Antibody variants against Serratia H-NS/StpA-binding protein 2

This site on Serratia H-NS/StpA-binding protein 2 poses a mixed chemical problem. Its largely helical surface sets tyrosine rings and aliphatic side chains among several carboxylates and an arginine, so a binder has to cover nonpolar surface without leaving charged groups buried and unpaired. All structures and binding outcomes here are computed, not measured.

Target sequence: MTSTIDYLMTFRKCSSLDSLEKVYDKLNYSLTDDNEMSNMYRAADHRRAELVSGKLFDLGRVPKSLWAQVL

Starting antibody Fv: VH: QVQLVQSGAEVKKPGASVKVSCKAFGYTMNHSNSHWVRQAPGQGLEWVGWIKMFFGKTNYAQKFQGRVTMTRDTSISTAYMELSRLRSDDTAVYYCARFKGNSSKLDIWGQGTMVTVSS VL: DIQMTQSPSSVSASVGDRVTIACRASESISNYLNWYQQRPGKAPQLLIYAASNLQSGVPSRFSGSGSGTDFTLTINSLQPEDFATYYCQQNKNDPFTFGGGTKLEIK

The predicted pose of the binder on its target:
């Protein structure tokens, strides 16, 4: 089962929200295991915060202020 | 238990706008598509459009282009549909529904919001 | 847009009957066809997805079949709670379109 960190490394190849969306959509349609989908979703949340802020964060250390700015 | 709860009934005059809300309980809405479907009294179901909760992209049925706006606030697990320049034939119950992409189904529906447009 | 045609528009039946409802698409939709039940005054509820898959919690007396353009919902041994309106819906292409509905009434 692919981990949250593995999905984050995949998403870190995306340099824009548009490119993130394409990779995310393919995975969201193809994955069937709920736990693996949850890992992917956590990584997508993390990567979106990175792209919006222009900064990288260690997994689980996204500042709370960016949670409220999930535009 | 998972559910979608919509805002209360609305009565509007022609030319006005209405904004209906749809709040998720028991699951996180941010990784789903929210669909809107309406039903005029005594009539069948009509698809209005969807919003991708995560990215905010929308797709609307052609007849609603230019009059409907779908938005969301993922921090409170809520989707919105606003319909402008209302006319009497917009009188309907408006439903929100969750779309699960990996099984291509509208599996959870809100209770519906009656919007009545009368002069 | 893909047009969905349901027949019959209404049916009158008794408890214990077997009922079939047809749905036809104007072009092939593969198996991208869902069935919904709507009881009076209630929101629609999903019964069948991908033409033949039973949604969790739906009684086994419901079944779906078909692919391409022609689809059937079957209710075996009709129960009092099954008197409702039934809709098919294609989800192959936007806009998602619904059939006109089939109202199932108690005889």
């Amino acid at each position: 089962m692919t981990s949250t960190i593995d999905y984050l490394m995949t998403f870190r190849k995306c340099s824009s929200l548009d490119s993130l969306e394409k990779v995310y959509d393919k995975l969201n349609y193809s994955l069937t295991d709920d736990n693996e989908m949850s890992n992917m979703y956590r990584a997508a949340d993390h990567r979106r915060a990175e792209l919006v802020s222009g900064k990288l964060f260690d997994l689980g250390r996204v500042p709370k202020s960016l949670w409220a700015q999930v535009l | 238990q998972v559910q979608l709860v919509q805002s209360g009934a609305e009565v509007k005059k022609p030319g006005a706008s209405v904004k209906v809300s749809c709040k998720a309980f028991g699951y996180t809405m941010n990784h789903s598509n929210s669909h809107w479907v309406r039903q005029a009294p005594g009539q069948g179901l009509e698809w209005v459009g969807w919003i991708k909760m995560f990215f905010g992209k929308t797709n609307y049925a052609q007849k609603f282009q230019g009059r409907v706006t779908m938005t969301r606030d993922t921090s409170i697990s809520t989707a919105y549909m606003e319909l402008s320049r209302l006319r009497s034939d917009d009188t309907a119950v408006y439903y929100c529904a969750r779309f699960k992409g990996n099984s291509s189904k509208l599996d959870i529906w809100g209770q519906g919001t009656m919007v009545t447009v009368s002069s | 847009d893909i047009q969905m045609t349901q027949s019959p528009s209404s049916v009158s039946a008794s408890v214990g009957d077997r009922v079939t409802i047809a749905c036809r698409a104007s072009e092939s939709i593969s198996n991208y066809l869902n069935w919904y039940q709507q009881r009076p005054g209630k929101a629609p509820q999903l019964l069948i997805y991908a033409a033949s898959n039973l949604q969790s919690g739906v009684p086994s007396r419901f079944s779906g079949s078909g692919s391409g353009t022609d689809f059937t919902l079957t209710i075996n041994s009709l129960q009092p709670e099954d008197f409702a309106t039934y809709y098919c819906q294609q989800n192959k292409n936007d806009p998602f379109t619904f059939g006109g509905g089939t109202k199932l009434e108690i005889k």

Binder residues carry HC or LC for the heavy or light chain, and residues without a prefix belong to the target. Numbering is sequential along each chain and follows no antibody scheme. Each round mutates the best design so far, the incumbent.

At the start, HC His31 in CDR-H1 sits against Tyr24 and Tyr41. In CDR-H2, HC Phe54 and HC Phe55 also meet Tyr24, while HC Lys52 forms salt bridges with Glu21 and Asp25. HC Asn102 in CDR-H3 reaches Leu31 and Met37.

1. If HC F54G is applied, binding is predicted to go down. HC Phe54 lies against Tyr24, Ala44, Asp45 and Arg48, and its backbone hydrogen-bonds to Arg48. The glycine variant has no reliable pose, so its contacts are unknown. Removing the ring presumably leaves this patch uncovered and may loosen the loop. The starting design stays.

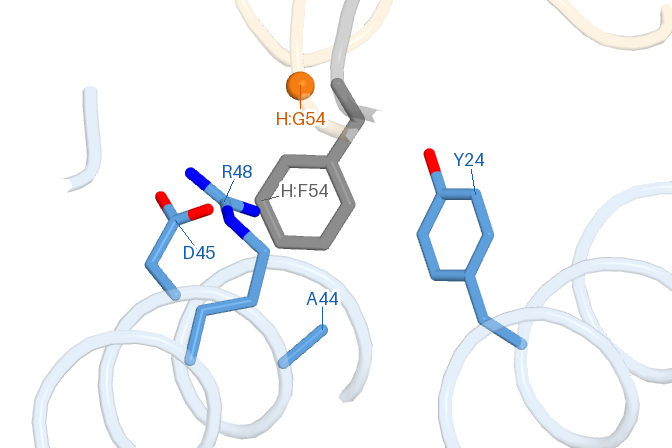
HC F54G, with the old side chain in gray, the new residue in orange, and target Tyr24, Ala44, Asp45 and Arg48 in blue. Dashes in these pictures mark polar contacts in a single prediction; the text counts only contacts that most of the models share.

2. HC F54I/F55L is evaluated, and this binder is predicted to bind far more weakly than the incumbent. Both CDR-H2 rings go, including the one at HC 55 that covers Leu20, Glu21 and Tyr24, and the variant cannot be placed with confidence. Hydrophobicity alone seems insufficient here, although the two mutations cannot be judged separately.

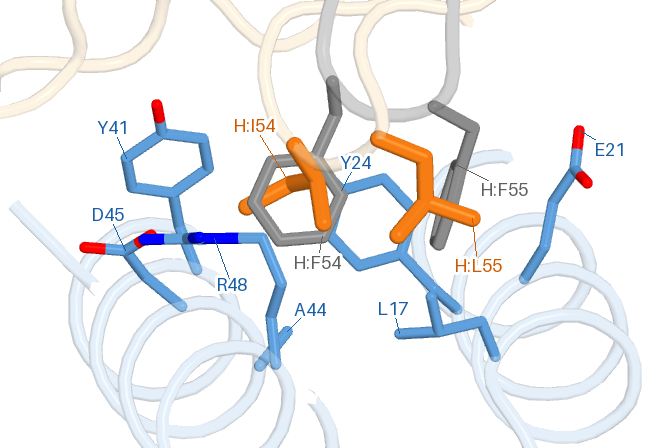
HC F54I/F55L among target residues including Glu21, Tyr24, Asp45 and Arg48.

3. For the HC F54W/K57R variant, predicted binding persists about unchanged. Tryptophan keeps most of the phenylalanine's contacts, adds Leu20 and hydrogen-bonds to Asp45. Further along CDR-H2, arginine forms a salt bridge with Glu21, which lysine only grazes. The extra contacts bring no net gain, so neither mutation is kept.

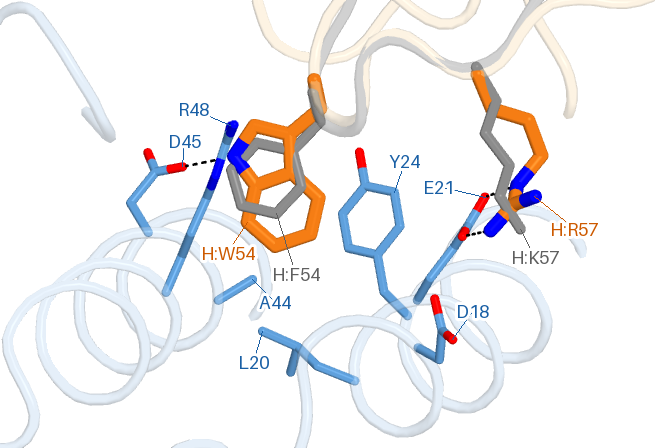
HC F54W/K57R with target Leu20, Glu21, Tyr24, Asp45 and their neighbors.

4. With HC G101P applied, binding is expected to go up. Glycine in this CDR-H3 position hardly reaches Tyr29, whereas proline rests against both Asn28 and Tyr29. The added contact surface is a likely cause, and a stiffer loop may contribute. This variant becomes the incumbent.

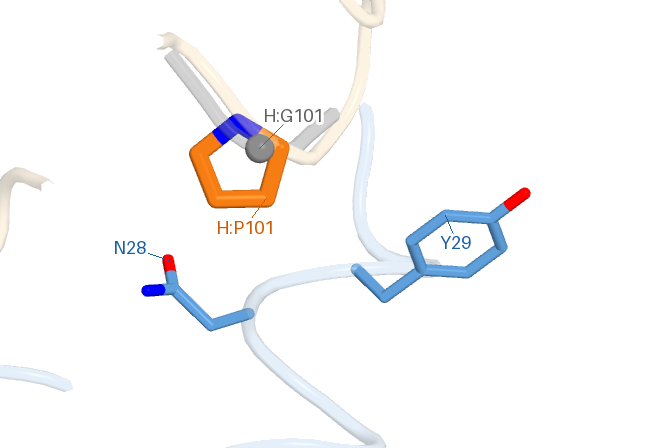
HC G101P beside target Asn28 and Tyr29.

5. Evaluated alone, HC K57R gives a binder predicted to bind about as strongly as the incumbent. A marginal lysine contact with Glu21 becomes close packing there, plus salt bridges to Asp18 and Glu21. The cost of stripping water from these charges may offset their attraction. The incumbent retains lysine.

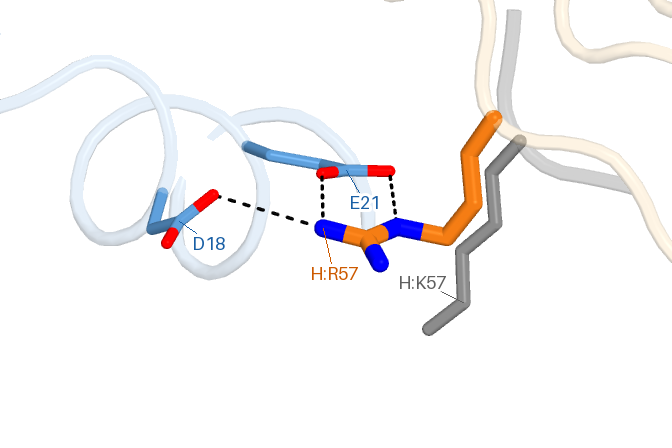
HC K57R beside target Asp18 and Glu21.

6. For the HC F55Y/P101L variant, modelled binding deteriorates sharply. In the incumbent, HC Phe55 covers Leu20 and Glu21, and HC Pro101 meets Asn28 and Tyr29. No dependable pose emerges for the variant. The added hydroxyl may be poorly accommodated, or the branched leucine may fit badly, but this round cannot assign the loss to either.

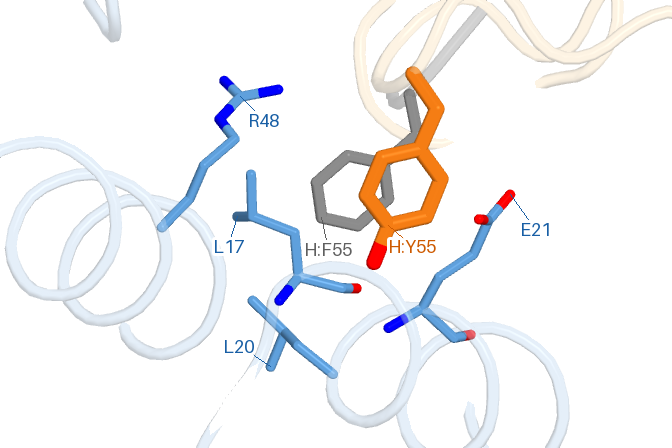
HC F55Y, with the variant laid onto the earlier design's pose, near target Leu17, Leu20, Glu21 and Arg48.

7. If HC P101A is applied, binding is predicted to fall. Alanine only brushes Asn28 and Tyr29, where proline makes firm contact, and a salt bridge gained between HC Lys52 and Glu21 does not compensate. Together with the glycine result, this suggests that HC 101 needs more than a methyl group to engage the helix. Proline stays.

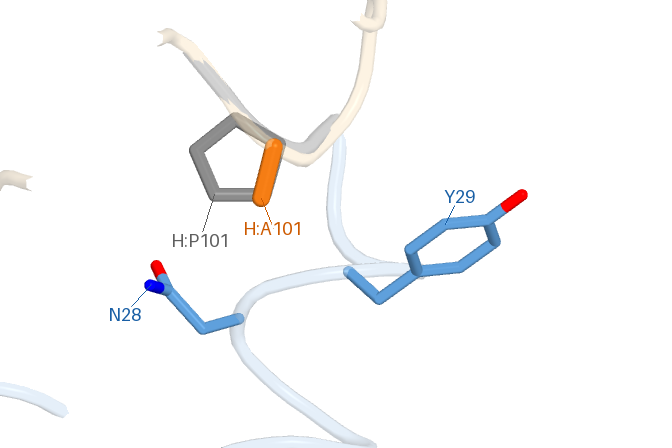
HC P101A beside target Asn28 and Tyr29.

8. This round evaluates HC S104R/LC F96Y, which is predicted to bind more strongly than the incumbent. Neither original residue has a persistent target contact. The new CDR-H3 arginine lies against Tyr29, and the CDR-L3 tyrosine just reaches it. HC Phe99 also gains contact with Tyr29, and HC Asn30 hydrogen-bonds to Asp45. Arginine's flat, cationic end suits an aromatic ring, but its share of the gain is not isolated. Both mutations carry forward.

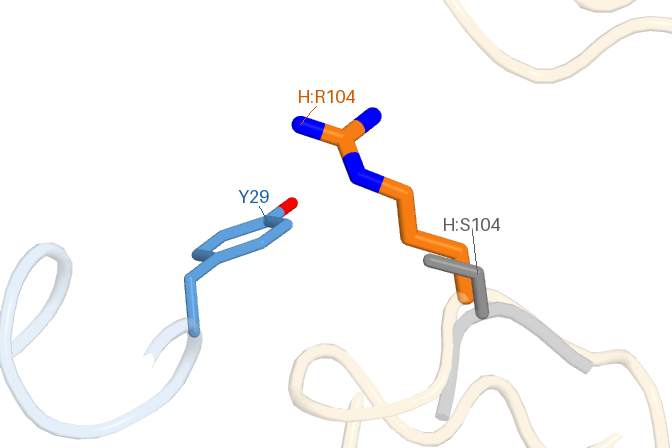
HC S104R beside target Tyr29.

9. For the HC F54D/F99M variant, computed binding deteriorates greatly. Aspartate touches and hydrogen-bonds to Tyr24 but gives up Ala44, Asp45 and Arg48, while methionine preserves the CDR-H3 contact with Tyr29. Some contacts appear elsewhere, but HC Asn30 loses its hydrogen bond to Asp45 and HC His31 its bond to Tyr24. Replacing a ring with a carboxylate near Asp45 is the likelier cause, though the pairing leaves that unproven.

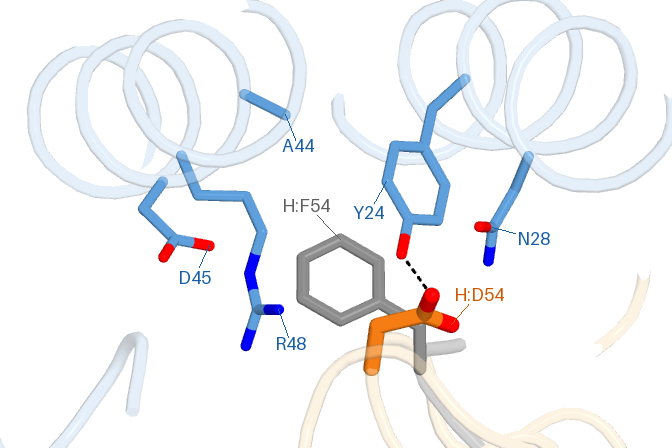
HC F54D with target Tyr24, Asn28, Ala44, Asp45 and Arg48.

10. Applying HC H31E/F54W is predicted to send binding far down. Glutamate keeps only the Tyr41 contact, losing histidine's packing against Tyr24 and its hydrogen bonds to Tyr24 and Asp45. HC Asn30 and HC Asn102 each lose a hydrogen bond too. Tryptophan makes the same contacts as in the neutral third round, so suspicion falls on glutamate, which Asp45 may repel.

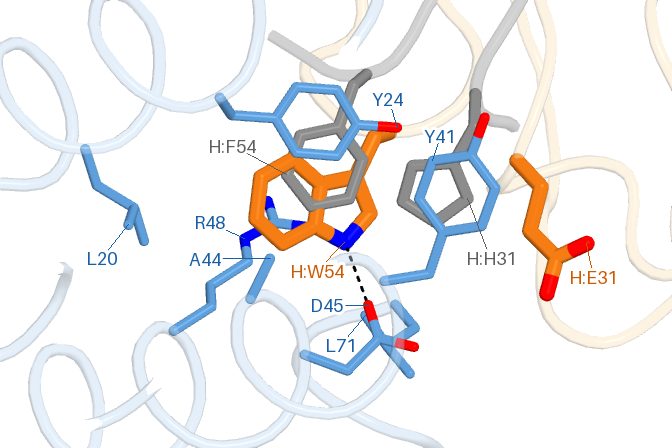
HC H31E/F54W among target residues including Tyr24, Tyr41, Asp45 and Arg48.

11. On evaluation, HC H31W/F55W is predicted to bind far more weakly than the incumbent. HC Trp31 contacts Met37, Ser38 and Tyr41 and makes a backbone hydrogen bond to Asn28, but lacks histidine's bonds to Tyr24 and Asp45. HC Trp55 keeps the phenylalanine's neighbors and adds a hydrogen bond to Asp25. Meanwhile HC Asn30 switches from Asp45 to Tyr41, and HC Phe99 leaves Tyr29. The extra bulk, from either ring or both, appears to shift the interface unfavorably.

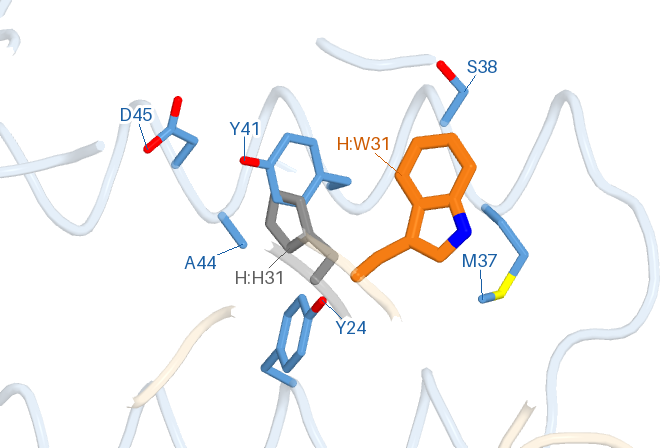
HC H31W with target Tyr24, Met37, Ser38, Tyr41, Ala44 and Asp45.

12. For the HC N102S variant, binding is expected to remain about unchanged. Serine retains the backbone-to-backbone hydrogen bond with Asn28 but loses asparagine's bond to the Leu31 backbone and its contact with Met37. Those two interactions apparently contribute little on balance. The incumbent keeps asparagine.

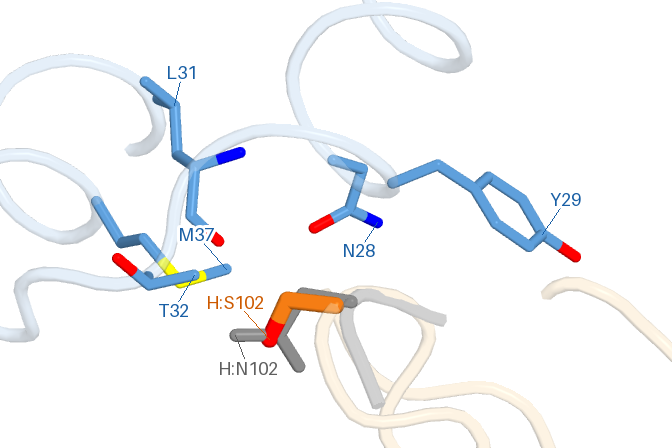
HC N102S with target Asn28, Tyr29, Leu31, Thr32 and Met37.

13. If HC F55S is applied, modelled binding goes down. Serine touches and hydrogen-bonds to Glu21 but cannot reach Leu20 and Tyr24 as the ring does. CDR-H1 also loses its hydrogen bonds to Tyr24 and Asp45, and new contacts, including a salt bridge from HC Lys57 to Glu21, do not make up the difference. The ring probably both buries nonpolar surface and helps seat the neighboring loop.

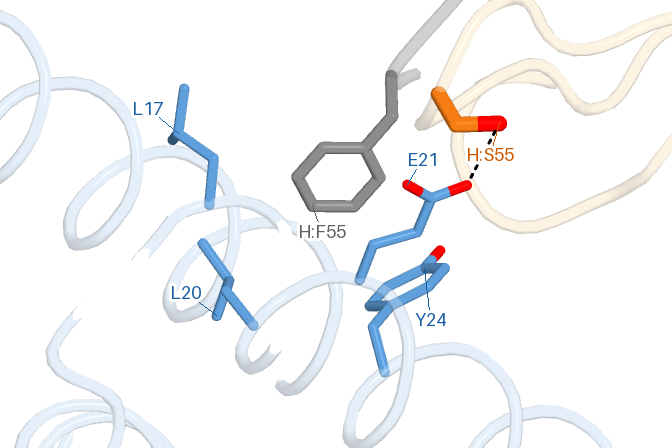
HC F55S with target Leu17, Leu20, Glu21 and Tyr24.

14. HC P101Y/LC Y96I is evaluated, and it is predicted to bind about as strongly as the incumbent. Tyrosine meets Asn28 and Tyr29 as proline does, while isoleucine loses the light chain's faint contact with Tyr29. HC Lys52 and HC Lys57 gain salt bridges to Glu21. Unless opposing effects cancel, neither HC Pro101 nor LC Tyr96 seems indispensable. The incumbent stands.

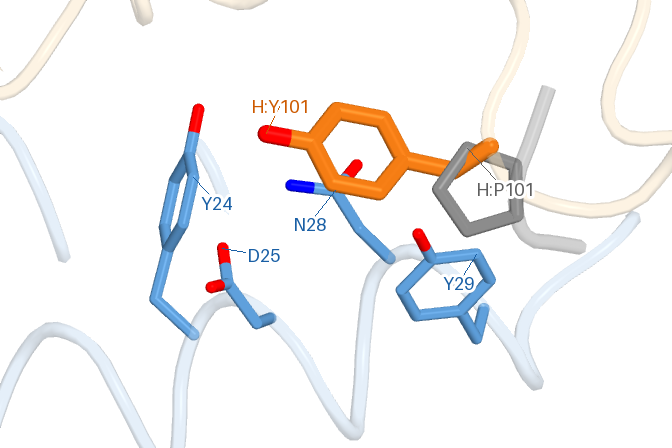
HC P101Y with target Tyr24, Asp25, Asn28 and Tyr29.

15. For the HC K57R/P101M variant, predicted binding improves. Methionine keeps proline's contacts with Asn28 and Tyr29 and extends to Asp25, while arginine again replaces a glancing contact with salt bridges to Asp18 and Glu21. HC Lys52 trades packing against Asp25 for a salt bridge to Glu21, and HC Phe99 leaves Tyr29. Since HC K57R alone is neutral on an earlier incumbent, methionine's flexible reach plausibly matters, though the two may act together. Both are kept.

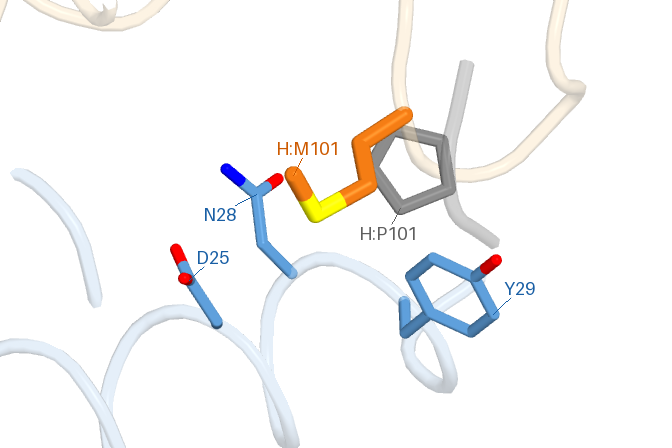
HC P101M with target Asp25, Asn28 and Tyr29.

The best design overall comes from round 15 and carries HC K57R/G101M/S104R and LC F96Y. It is predicted to bind far more strongly than the start, and its interface is modelled with confidence.

Final design: VH: QVQLVQSGAEVKKPGASVKVSCKAFGYTMNHSNSHWVRQAPGQGLEWVGWIKMFFGRTNYAQKFQGRVTMTRDTSISTAYMELSRLRSDDTAVYYCARFKMNSRKLDIWGQGTMVTVSS VL: DIQMTQSPSSVSASVGDRVTIACRASESISNYLNWYQQRPGKAPQLLIYAASNLQSGVPSRFSGSGSGTDFTLTINSLQPEDFATYYCQQNKNDPYTFGGGTKLEIK

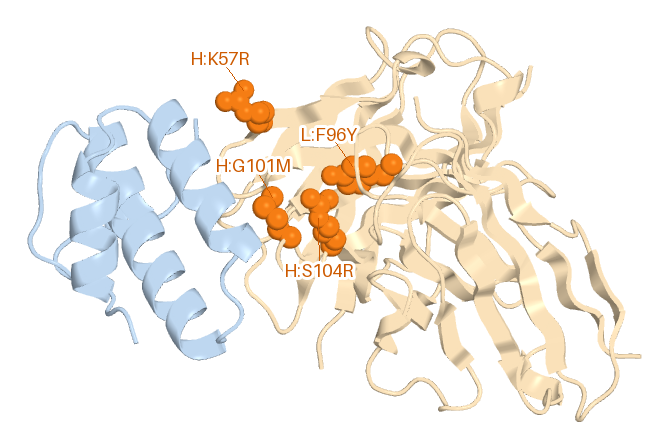
The whole final complex, with the target in pale blue, the binder in pale orange, and side chains that differ from the start as orange spheres.

The predictions favor a core built around Tyr24: histidine at HC 31, hydrogen-bonded to Tyr24 and Asp45, and aromatic rings at HC 54 and HC 55. Phenylalanine serves at both, and tryptophan appears tolerable at HC 54. Around Asn28 and Tyr29, they favor a side chain at HC 101 large enough to reach the helix, such as proline or, paired with HC Arg57, methionine. HC Arg104 against Tyr29 is also favored, though tested only alongside LC Tyr96.

Basic residues at HC 52 and HC 57 complement Asp18, Glu21 and Asp25, but the extra salt bridges from HC 57 bring no predicted gain alone, and HC 102 accepts serine. The predictions argue against glycine at HC 54, serine at HC 55, and glycine or alanine at HC 101. On the less direct evidence of paired mutations, they also discourage acids at HC 31 or HC 54, swapping both CDR-H2 rings for aliphatic chains, tryptophans at both HC 31 and HC 55, and HC Tyr55 combined with HC Leu101.